User: How can a minibinder cover a site where nonpolar side chains, charged groups and polar backbone lie close together? The target is a Roadblock/LAMTOR2 domain-containing protein from the Asgard group.

Target sequence: MRLERKIAYALAKELKDITQEAKLEALAILTATGDRVAFYAGDKTANSTELSAIGAALVAAARLALERLSYAPINDVMVRGKNGFLILKSIGDFHLVGGTSDIEEFKNAIAVLSNHAPTIADILSYVQIDEDELHM

Starting binder: SDVEARRRPKMRIVHAAIAVALSVALGGSGIESVDIDNDRDVVRVVAKDGRALTAKLTRFEASPGRLYLEFDITAN

Modelled complex:
């Protein structure tokens, strides 16, 4: 997917602000099919392709689970362990995925993502996606 | 929550296995094997680089639109 330069810049800036405020190691925005729309890593060790693949797999698994429980559609998915966490938040047809090894930041990260979600949704409202890709 | 969800530890373990496999993938190595022990709610993952992790699902919570998974992860 290709974005207009101004939209891509706005998303990158917003992801940077969120990552710094939530103290995340990386943050990505994915389409419904798992294609990367935007990515930011505060630490250069984060791999955008790897985070995108993890996010897509998480969406697929969570959708199956919630559908079988009659709790679809997905809004939030949280995965937490002793050594880190991943958070996925749906924003319309897009998914915001991020995480860190700093488990103490879990509650703050949830709050920060929720606070910024409307701004991300507004920026994404200008994204022109091929109707076939959006509805596939 | 749903009685069927509470009676289906296999479903909970499948989601735990996916989450553990993703955690190992973040380590930069592919997955060699996944072994699921439904009786103990444990998933073992071996990465292609030889690292082994054991994850015990300690919490599974689901509600409309939301899924929360918690693990106790140990290295072998």
């Amino acid at each position: 997917m290709r974005l207009e330069r101004k939209i891509a810049y706005a998303l990158a800036k917003e992801l940077k602000d969120i990552t710094q405020e939530a103290k995340l190691e990386a943050l990505a925005i994915l389409t419904a099919t798992g294609d990367r729309v935007a990515f930011y890593a505060g630490d250069k060790t984060a791999n955008s392709t790897e985070l995108s693949a993890i996010g897509a797999a998480l969406v697929a698994a969570a959708r199956l689970a919630l559908e079988r429980l009659s709790y679809a559609p997905i809004n939030d998915v949280m995965v937490r362990g002793k050594n880190g966490f991943l958070i996925l938040k749906s924003i319309g047809d897009f998914h915001l995925v991020g995480g860190t090894s700093d488990i103490e930041e879990f509650k703050n990260a949830i709050a920060v993502l929720s606070n910024h979600a409307p701004t991300i949704a507004d920026i994404l409202s200008y994204v022109q996606i091929d109707e076939d890709e959006l509805h596939m | 929550s749903d009685v069927e969800a509470r009676r289906r530890p296999k479903m909970r373990i499948v989601h735990a296995a996916i989450a553990v496999a993703l955690s190992v993938a973040l380590g930069g190595s592919g997955i060699e094997s996944v072994d699921i022990d439904n009786d103990r709610d444990v998933v073992r993952v071996v990465a292609k680089d030889g690292r082994a992790l054991t994850a015990k699902l300690t919490r599974f919570e689901a509600s409309p639109g939301r899924l929360y998974l918690e693990f106790d992860i140990t290295a072998n």

Reply: It has to bury nonpolar surface while leaving polar groups with partners or access to water. Every judgment of binding here rests on a computed assessment of the interface, and the structures too are predicted, not measured. Each variant carries mutations in the binder and is compared with the parent sequence, the best design so far.

User: What does D72E do?

Reply: Predicted affinity falls. Binder D72, on strand 4, only grazes target K82. Glutamate keeps the charge, yet the variant has no reliable placement, which so marginal a contact does not explain.

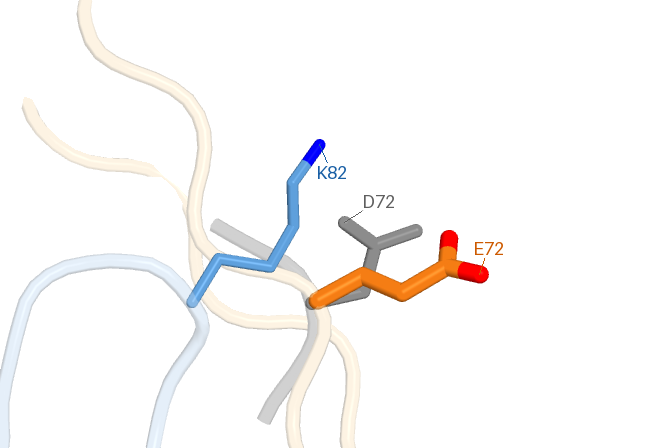
D72E is overlaid on the parent's pose near target K82, with the old side chain gray, the new one orange and target residues blue. Throughout, dashed lines are the polar contacts of just the one model drawn; the text follows the consensus of the predictions, so the two can differ.

User: And F60I+F71R?

Reply: The pair comes out behind in the prediction. Binder F60 skims target L69, while F71 rests on target V79 and hydrogen-bonds to R80, backbone to backbone. The variant's docking is uncertain. A charge beside V79 may be unwelcome, but neither mutation is isolated.

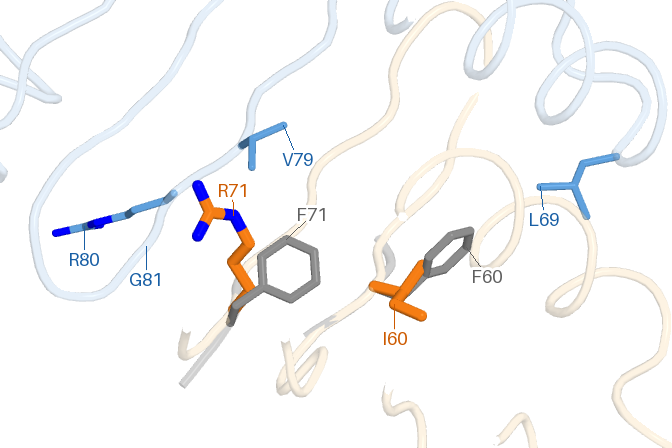
F60I+F71R is shown with target L69, V79, R80 and G81.

User: How does G65N fare?

Reply: It is a poorer predicted binder. This loop glycine makes backbone hydrogen bonds with target Y71, N75 and D76, and with asparagine no dependable complex emerges. The loop may need glycine's small size or backbone freedom.

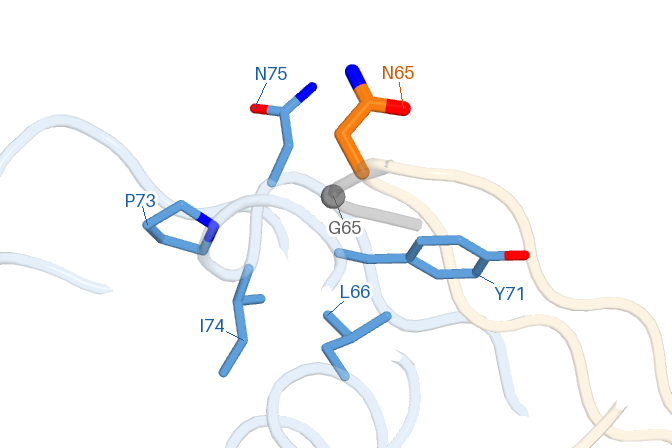
G65N appears beside target Y71, P73, I74 and N75.

User: What about S63F+Y68T?

Reply: That is a predicted loss. Binder S63 lightly touches target L66 and Y71, and Y68 lies across target M78, R80 and F106. The variant cannot be placed with confidence. Threonine probably covers less surface than the ring, though added bulk at 63 could also matter.

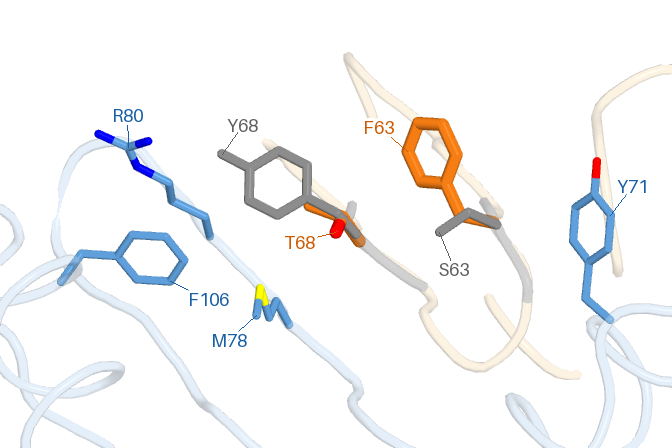
S63F+Y68T is drawn with target Y71, M78, R80 and F106.

User: What happens with K10A?

Reply: Predicted affinity rises sharply, and this becomes the parent sequence. Binder K10, on helix 1, has no lasting contact, whereas alanine nestles against target A65 and L69. Along the same helix, R6, A21 and V24 gain packing with target R68, I54 and E50, respectively. Removing a long, charged side chain seems to let the whole helix settle onto the target.

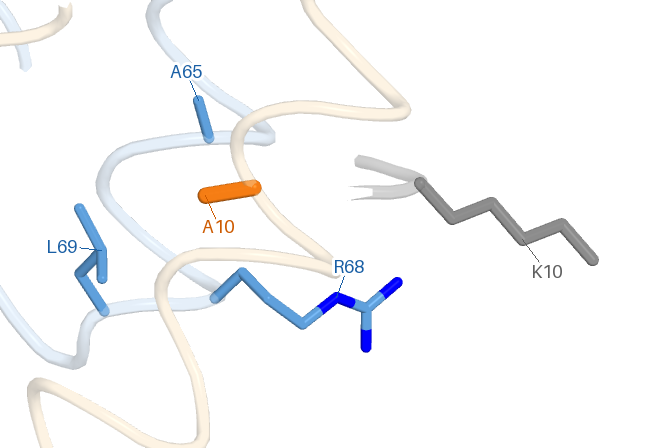
K10A is shown with target A65, R68 and L69, the old binder overlaid on the new pose.

User: And R6K+G65D?

Reply: The predicted loss is large. Lysine preserves R6's packing with target R68 and L69 and its hydrogen bond to S70. Aspartate at 65 leans on target N75 but loses the backbone bond that glycine makes to A72 in this parent, and binder L67 loses target V77. That points toward G65D, without isolating it.

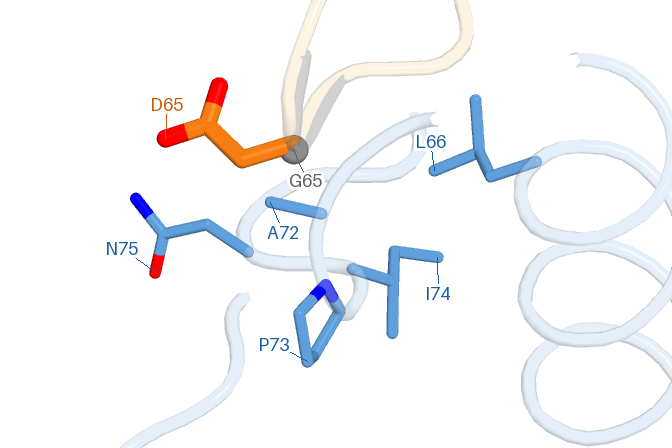
G65D appears with target A72, P73, I74 and N75.

User: How about V24L+L67N?

Reply: It comes out far behind in the prediction. Binder V24 sits against target E50, A53 and I54. Binder L67 meets target A62 and V77 while pairing with the backbone of D76 and M78. The variant has no trustworthy pose. Burying a polar amide in leucine's place is a plausible cost, although V24L may contribute.

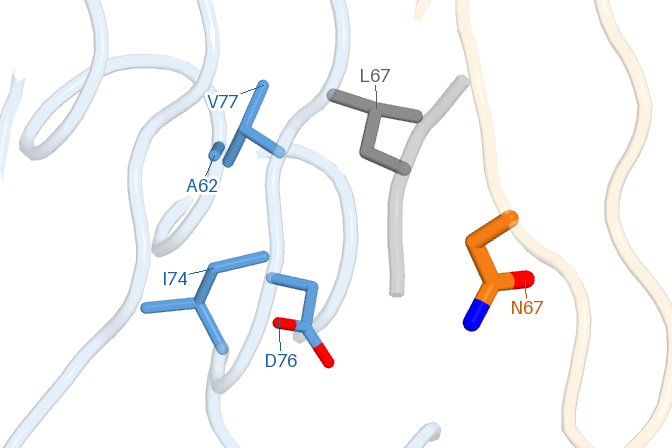
L67N is overlaid on the parent's pose among target A62, I74, D76 and V77.

User: What does V3Y do?

Reply: Predicted affinity is essentially unchanged, so valine stays. Binder V3, early in helix 1, brushes target L69 and Y71. Tyrosine makes fuller contact with that leucine, to no evident benefit.

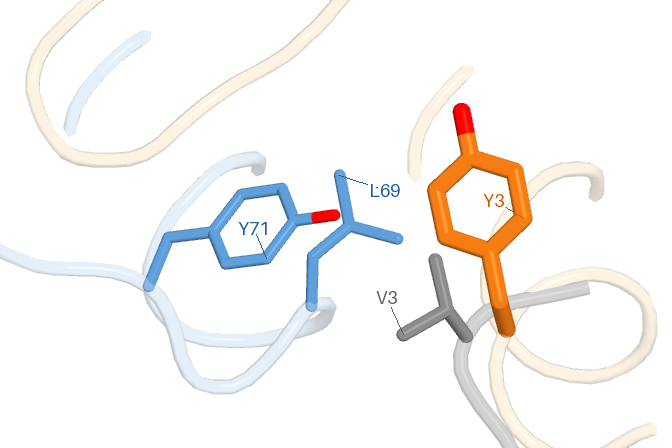
V3Y is drawn beside target L69 and Y71.

User: And R66H?

Reply: This is a predicted gain, and it is carried forward. On strand 4, arginine forms a salt bridge with target D76 and lies against M78. Histidine instead hydrogen-bonds to D76 and packs against it. The compact ring may be less costly to hold still than a flexible arginine.

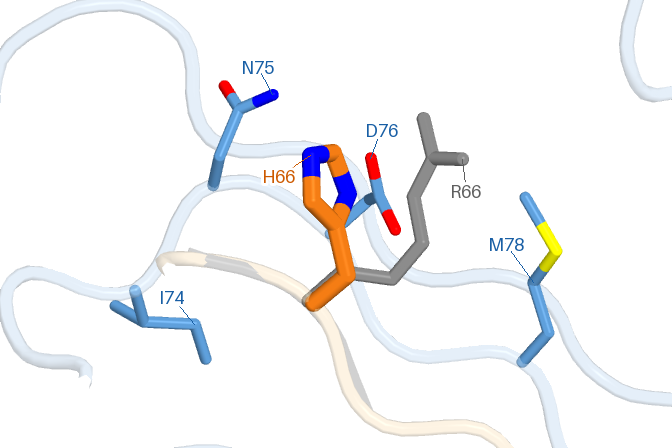
R66H is shown with target I74, N75, D76 and M78.

User: How does V3Y fare in this parent sequence?

Reply: The prediction is about level, and valine is kept. Tyrosine turns a glancing touch on target L69 into packing with L69 and Y71, and binder R6 gains contact with that leucine. Extra contact need not raise predicted affinity.

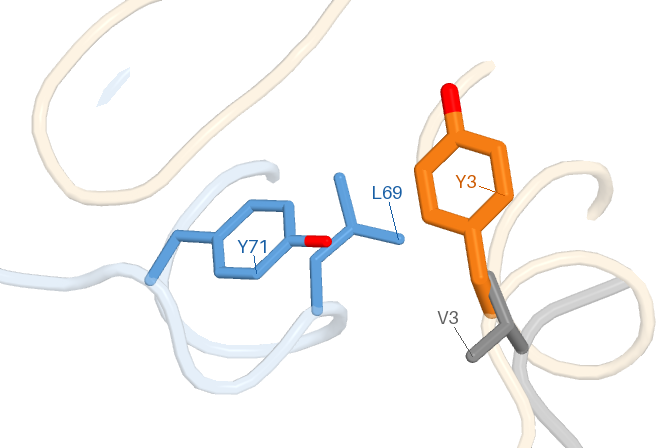
V3Y appears with target L69 and Y71.

User: What about V24I?

Reply: Predicted affinity holds steady, so the parent sequence stands. Both side chains meet target E50, A53 and I54, and the extra carbon finds no new partner.

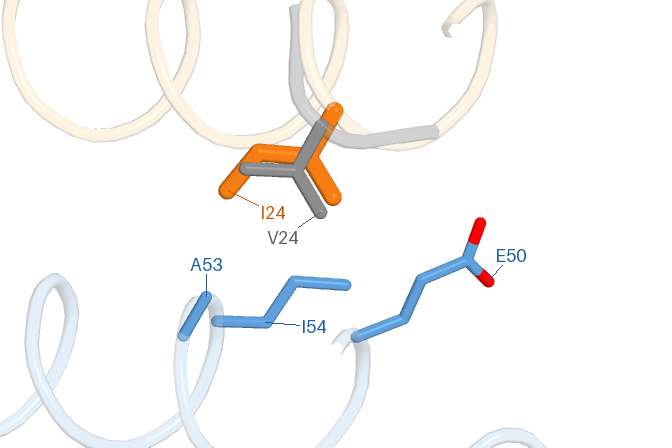
V24I is drawn against target E50, A53 and I54.

User: And G65Y?

Reply: Predicted affinity falls steeply. Tyrosine packs against target A72 and keeps the backbone bonds to N75 and D76, but loses the one to Y71. Together with the asparagine and aspartate variants, this suggests that a side chain here disturbs the loop's fit.

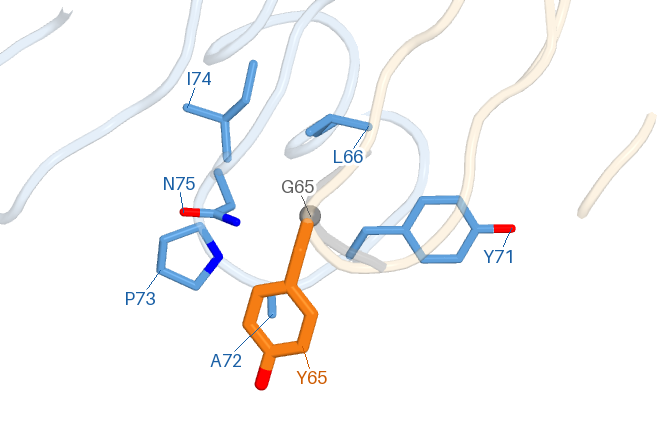
G65Y is shown with target Y71, A72, P73 and N75.

User: What happens with F71L?

Reply: It comes out ahead in the prediction and joins the parent sequence. Like phenylalanine, leucine contacts target V79 and bonds to the R80 backbone. Farther away, binder R6 gains a hydrogen bond to target S70. Leucine may fit more comfortably, but the local contacts do not reveal why.

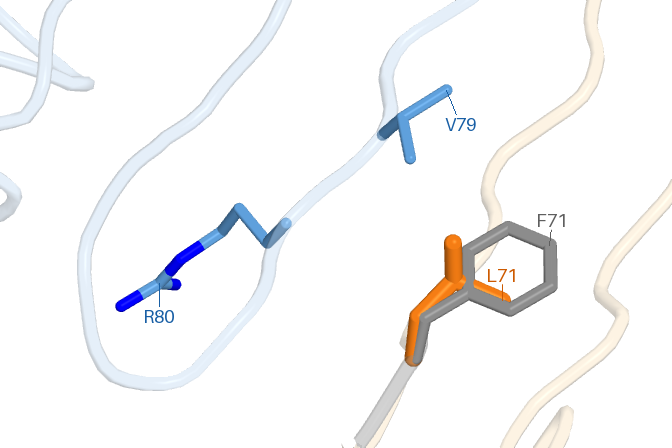
F71L appears beside target V79 and R80.

User: How about D2P?

Reply: There is no appreciable predicted change, and it is not kept. Neither residue, at the start of helix 1, maintains contact with the target.

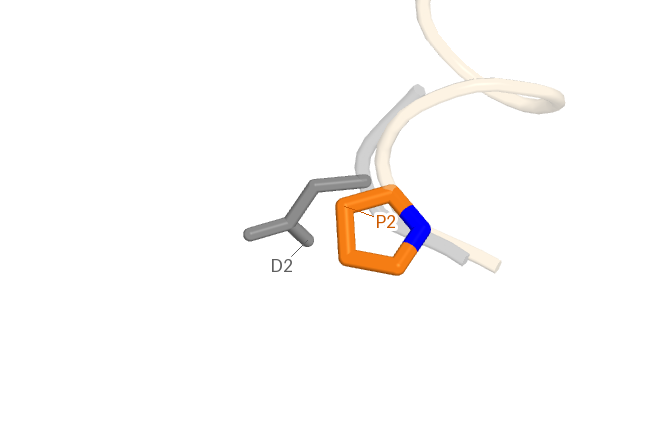
D2P is shown with no target residue near enough to draw.

User: And R6A+A25L?

Reply: This variant is a better predicted binder, and both mutations carry forward. Alanine at 6 retains target L69 but gives up R68 and the bond to S70. Position 25, previously without a stable partner, now reaches target I54. New nonpolar burial could explain the gain, as could removing a positive charge near target R68; the pair does not separate them.

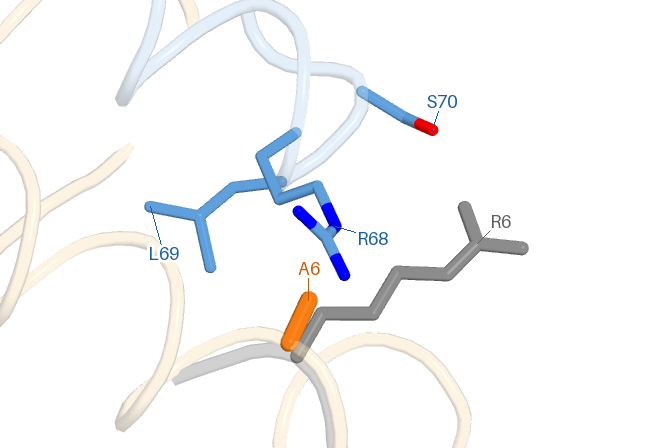
R6A is drawn with target R68, L69 and S70.

User: What does F60R+A62R do?

Reply: It brings a large predicted loss. On binder strand 3, position 60 loses its packing with target L69, while 62 still meets target Y71. Binder V3 and A6 lose target Y71 and L69, respectively, and binder D72 gains a salt bridge to target K82. The arginines probably suit this nonpolar patch poorly, though their shares are unknown.

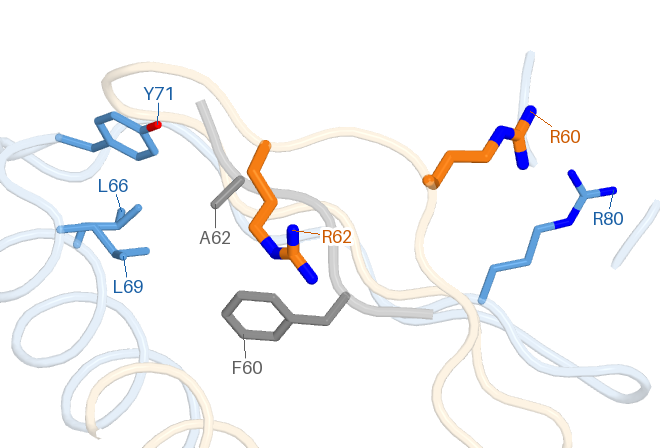
F60R+A62R appears with target L66, L69, Y71 and R80.

User: How does I13R+L71T fare?

Reply: It is a poorer predicted binder. In helix 1, position 13 shifts from target A61 and L64 to L64 and A65. Threonine at 71 keeps its backbone bond to target R80 but loses V79. Binder A10 and A17 pick up target R68 and A57, and G65 switches a backbone bond from target Y71 to A72. Both mutations make a nonpolar contact residue polar, so either could be responsible.

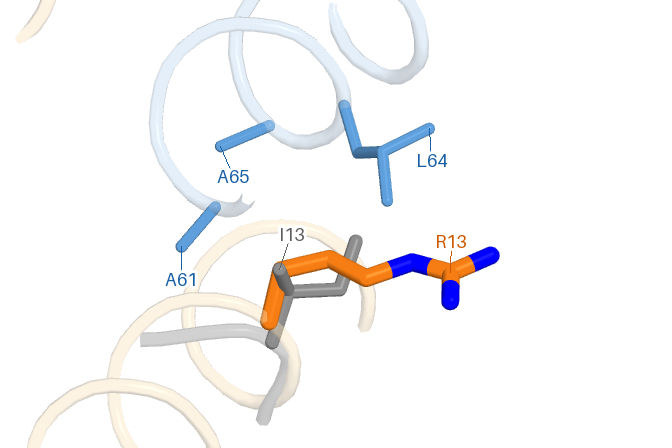
I13R is shown with target A61, L64 and A65.

User: And P9A?

Reply: The prediction is roughly a tie, so proline stays. Either residue in helix 1 only skims target R68. The changes at binder V3, A6 and D72 seen with F60R+A62R recur here, suggesting that they alone do not account for that pair's loss.

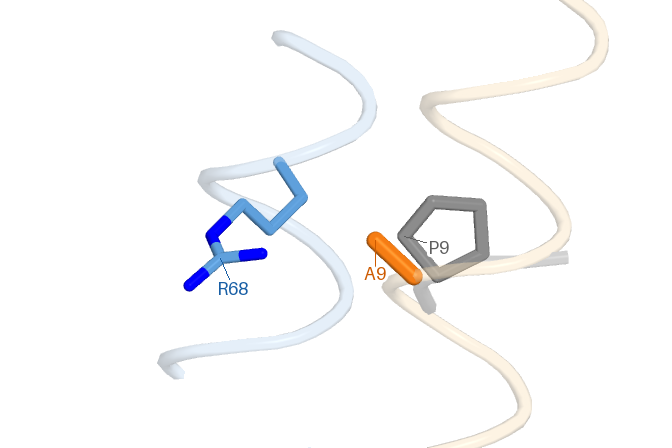
P9A is drawn near target R68.

User: What about L69R?

Reply: Predicted affinity falls a long way. Binder L69 pairs with the backbone of target M78 and R80 and rests on V79. With arginine, no convincing arrangement is found, probably because a charge is hard to bury where the strands meet.

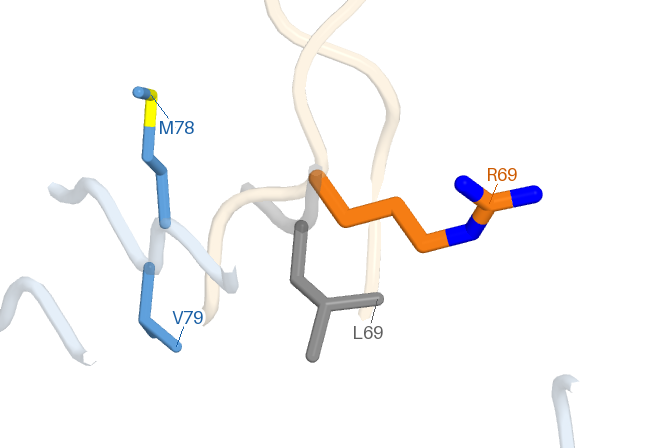
L69R is overlaid on the parent's pose beside target M78 and V79.

User: Which design is best overall?

Reply: The one carrying R6A+K10A+A25L+R66H+F71L. It is a far better predicted binder than the start, with a confidently modelled interface.

Final sequence: SDVEAARRPAMRIVHAAIAVALSVLLGGSGIESVDIDNDRDVVRVVAKDGRALTAKLTRFEASPGHLYLELDITAN

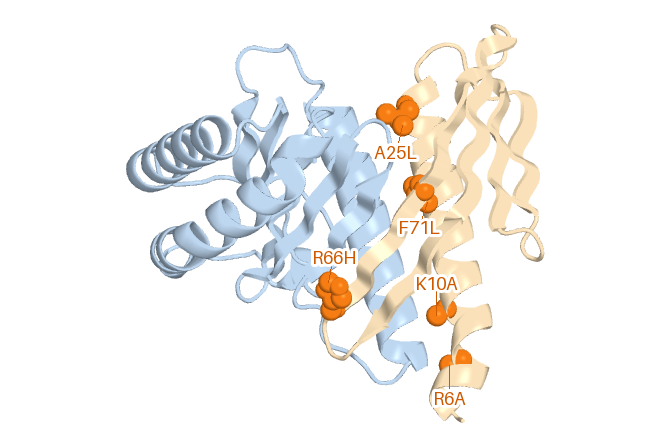
The whole final complex has the target in pale blue and the binder in pale orange, with side chains that differ from the start as orange spheres.

User: What does this target want from a binder?

Reply: The predictions favor a strand that pairs with the backbone of target D76, M78 and R80, entered through glycine at binder position 65. Leucines at 67, 69 and 71 cover target V77 and V79, H66 hydrogen-bonds to target D76, and Y68 lies over target M78 and R80.

They also favor a close-fitting nonpolar helix, above all with alanine at binder position 10 against target A65 and L69. Binder I13, V24 and L25 extend that face, while binder F60 and A62 cover target L69 and Y71, though their individual contributions are unresolved. The changes to avoid, by these predictions, are a side chain at 65, lysine at 10, glutamate at 72, and charged or polar replacements for the nonpolar residues facing the target.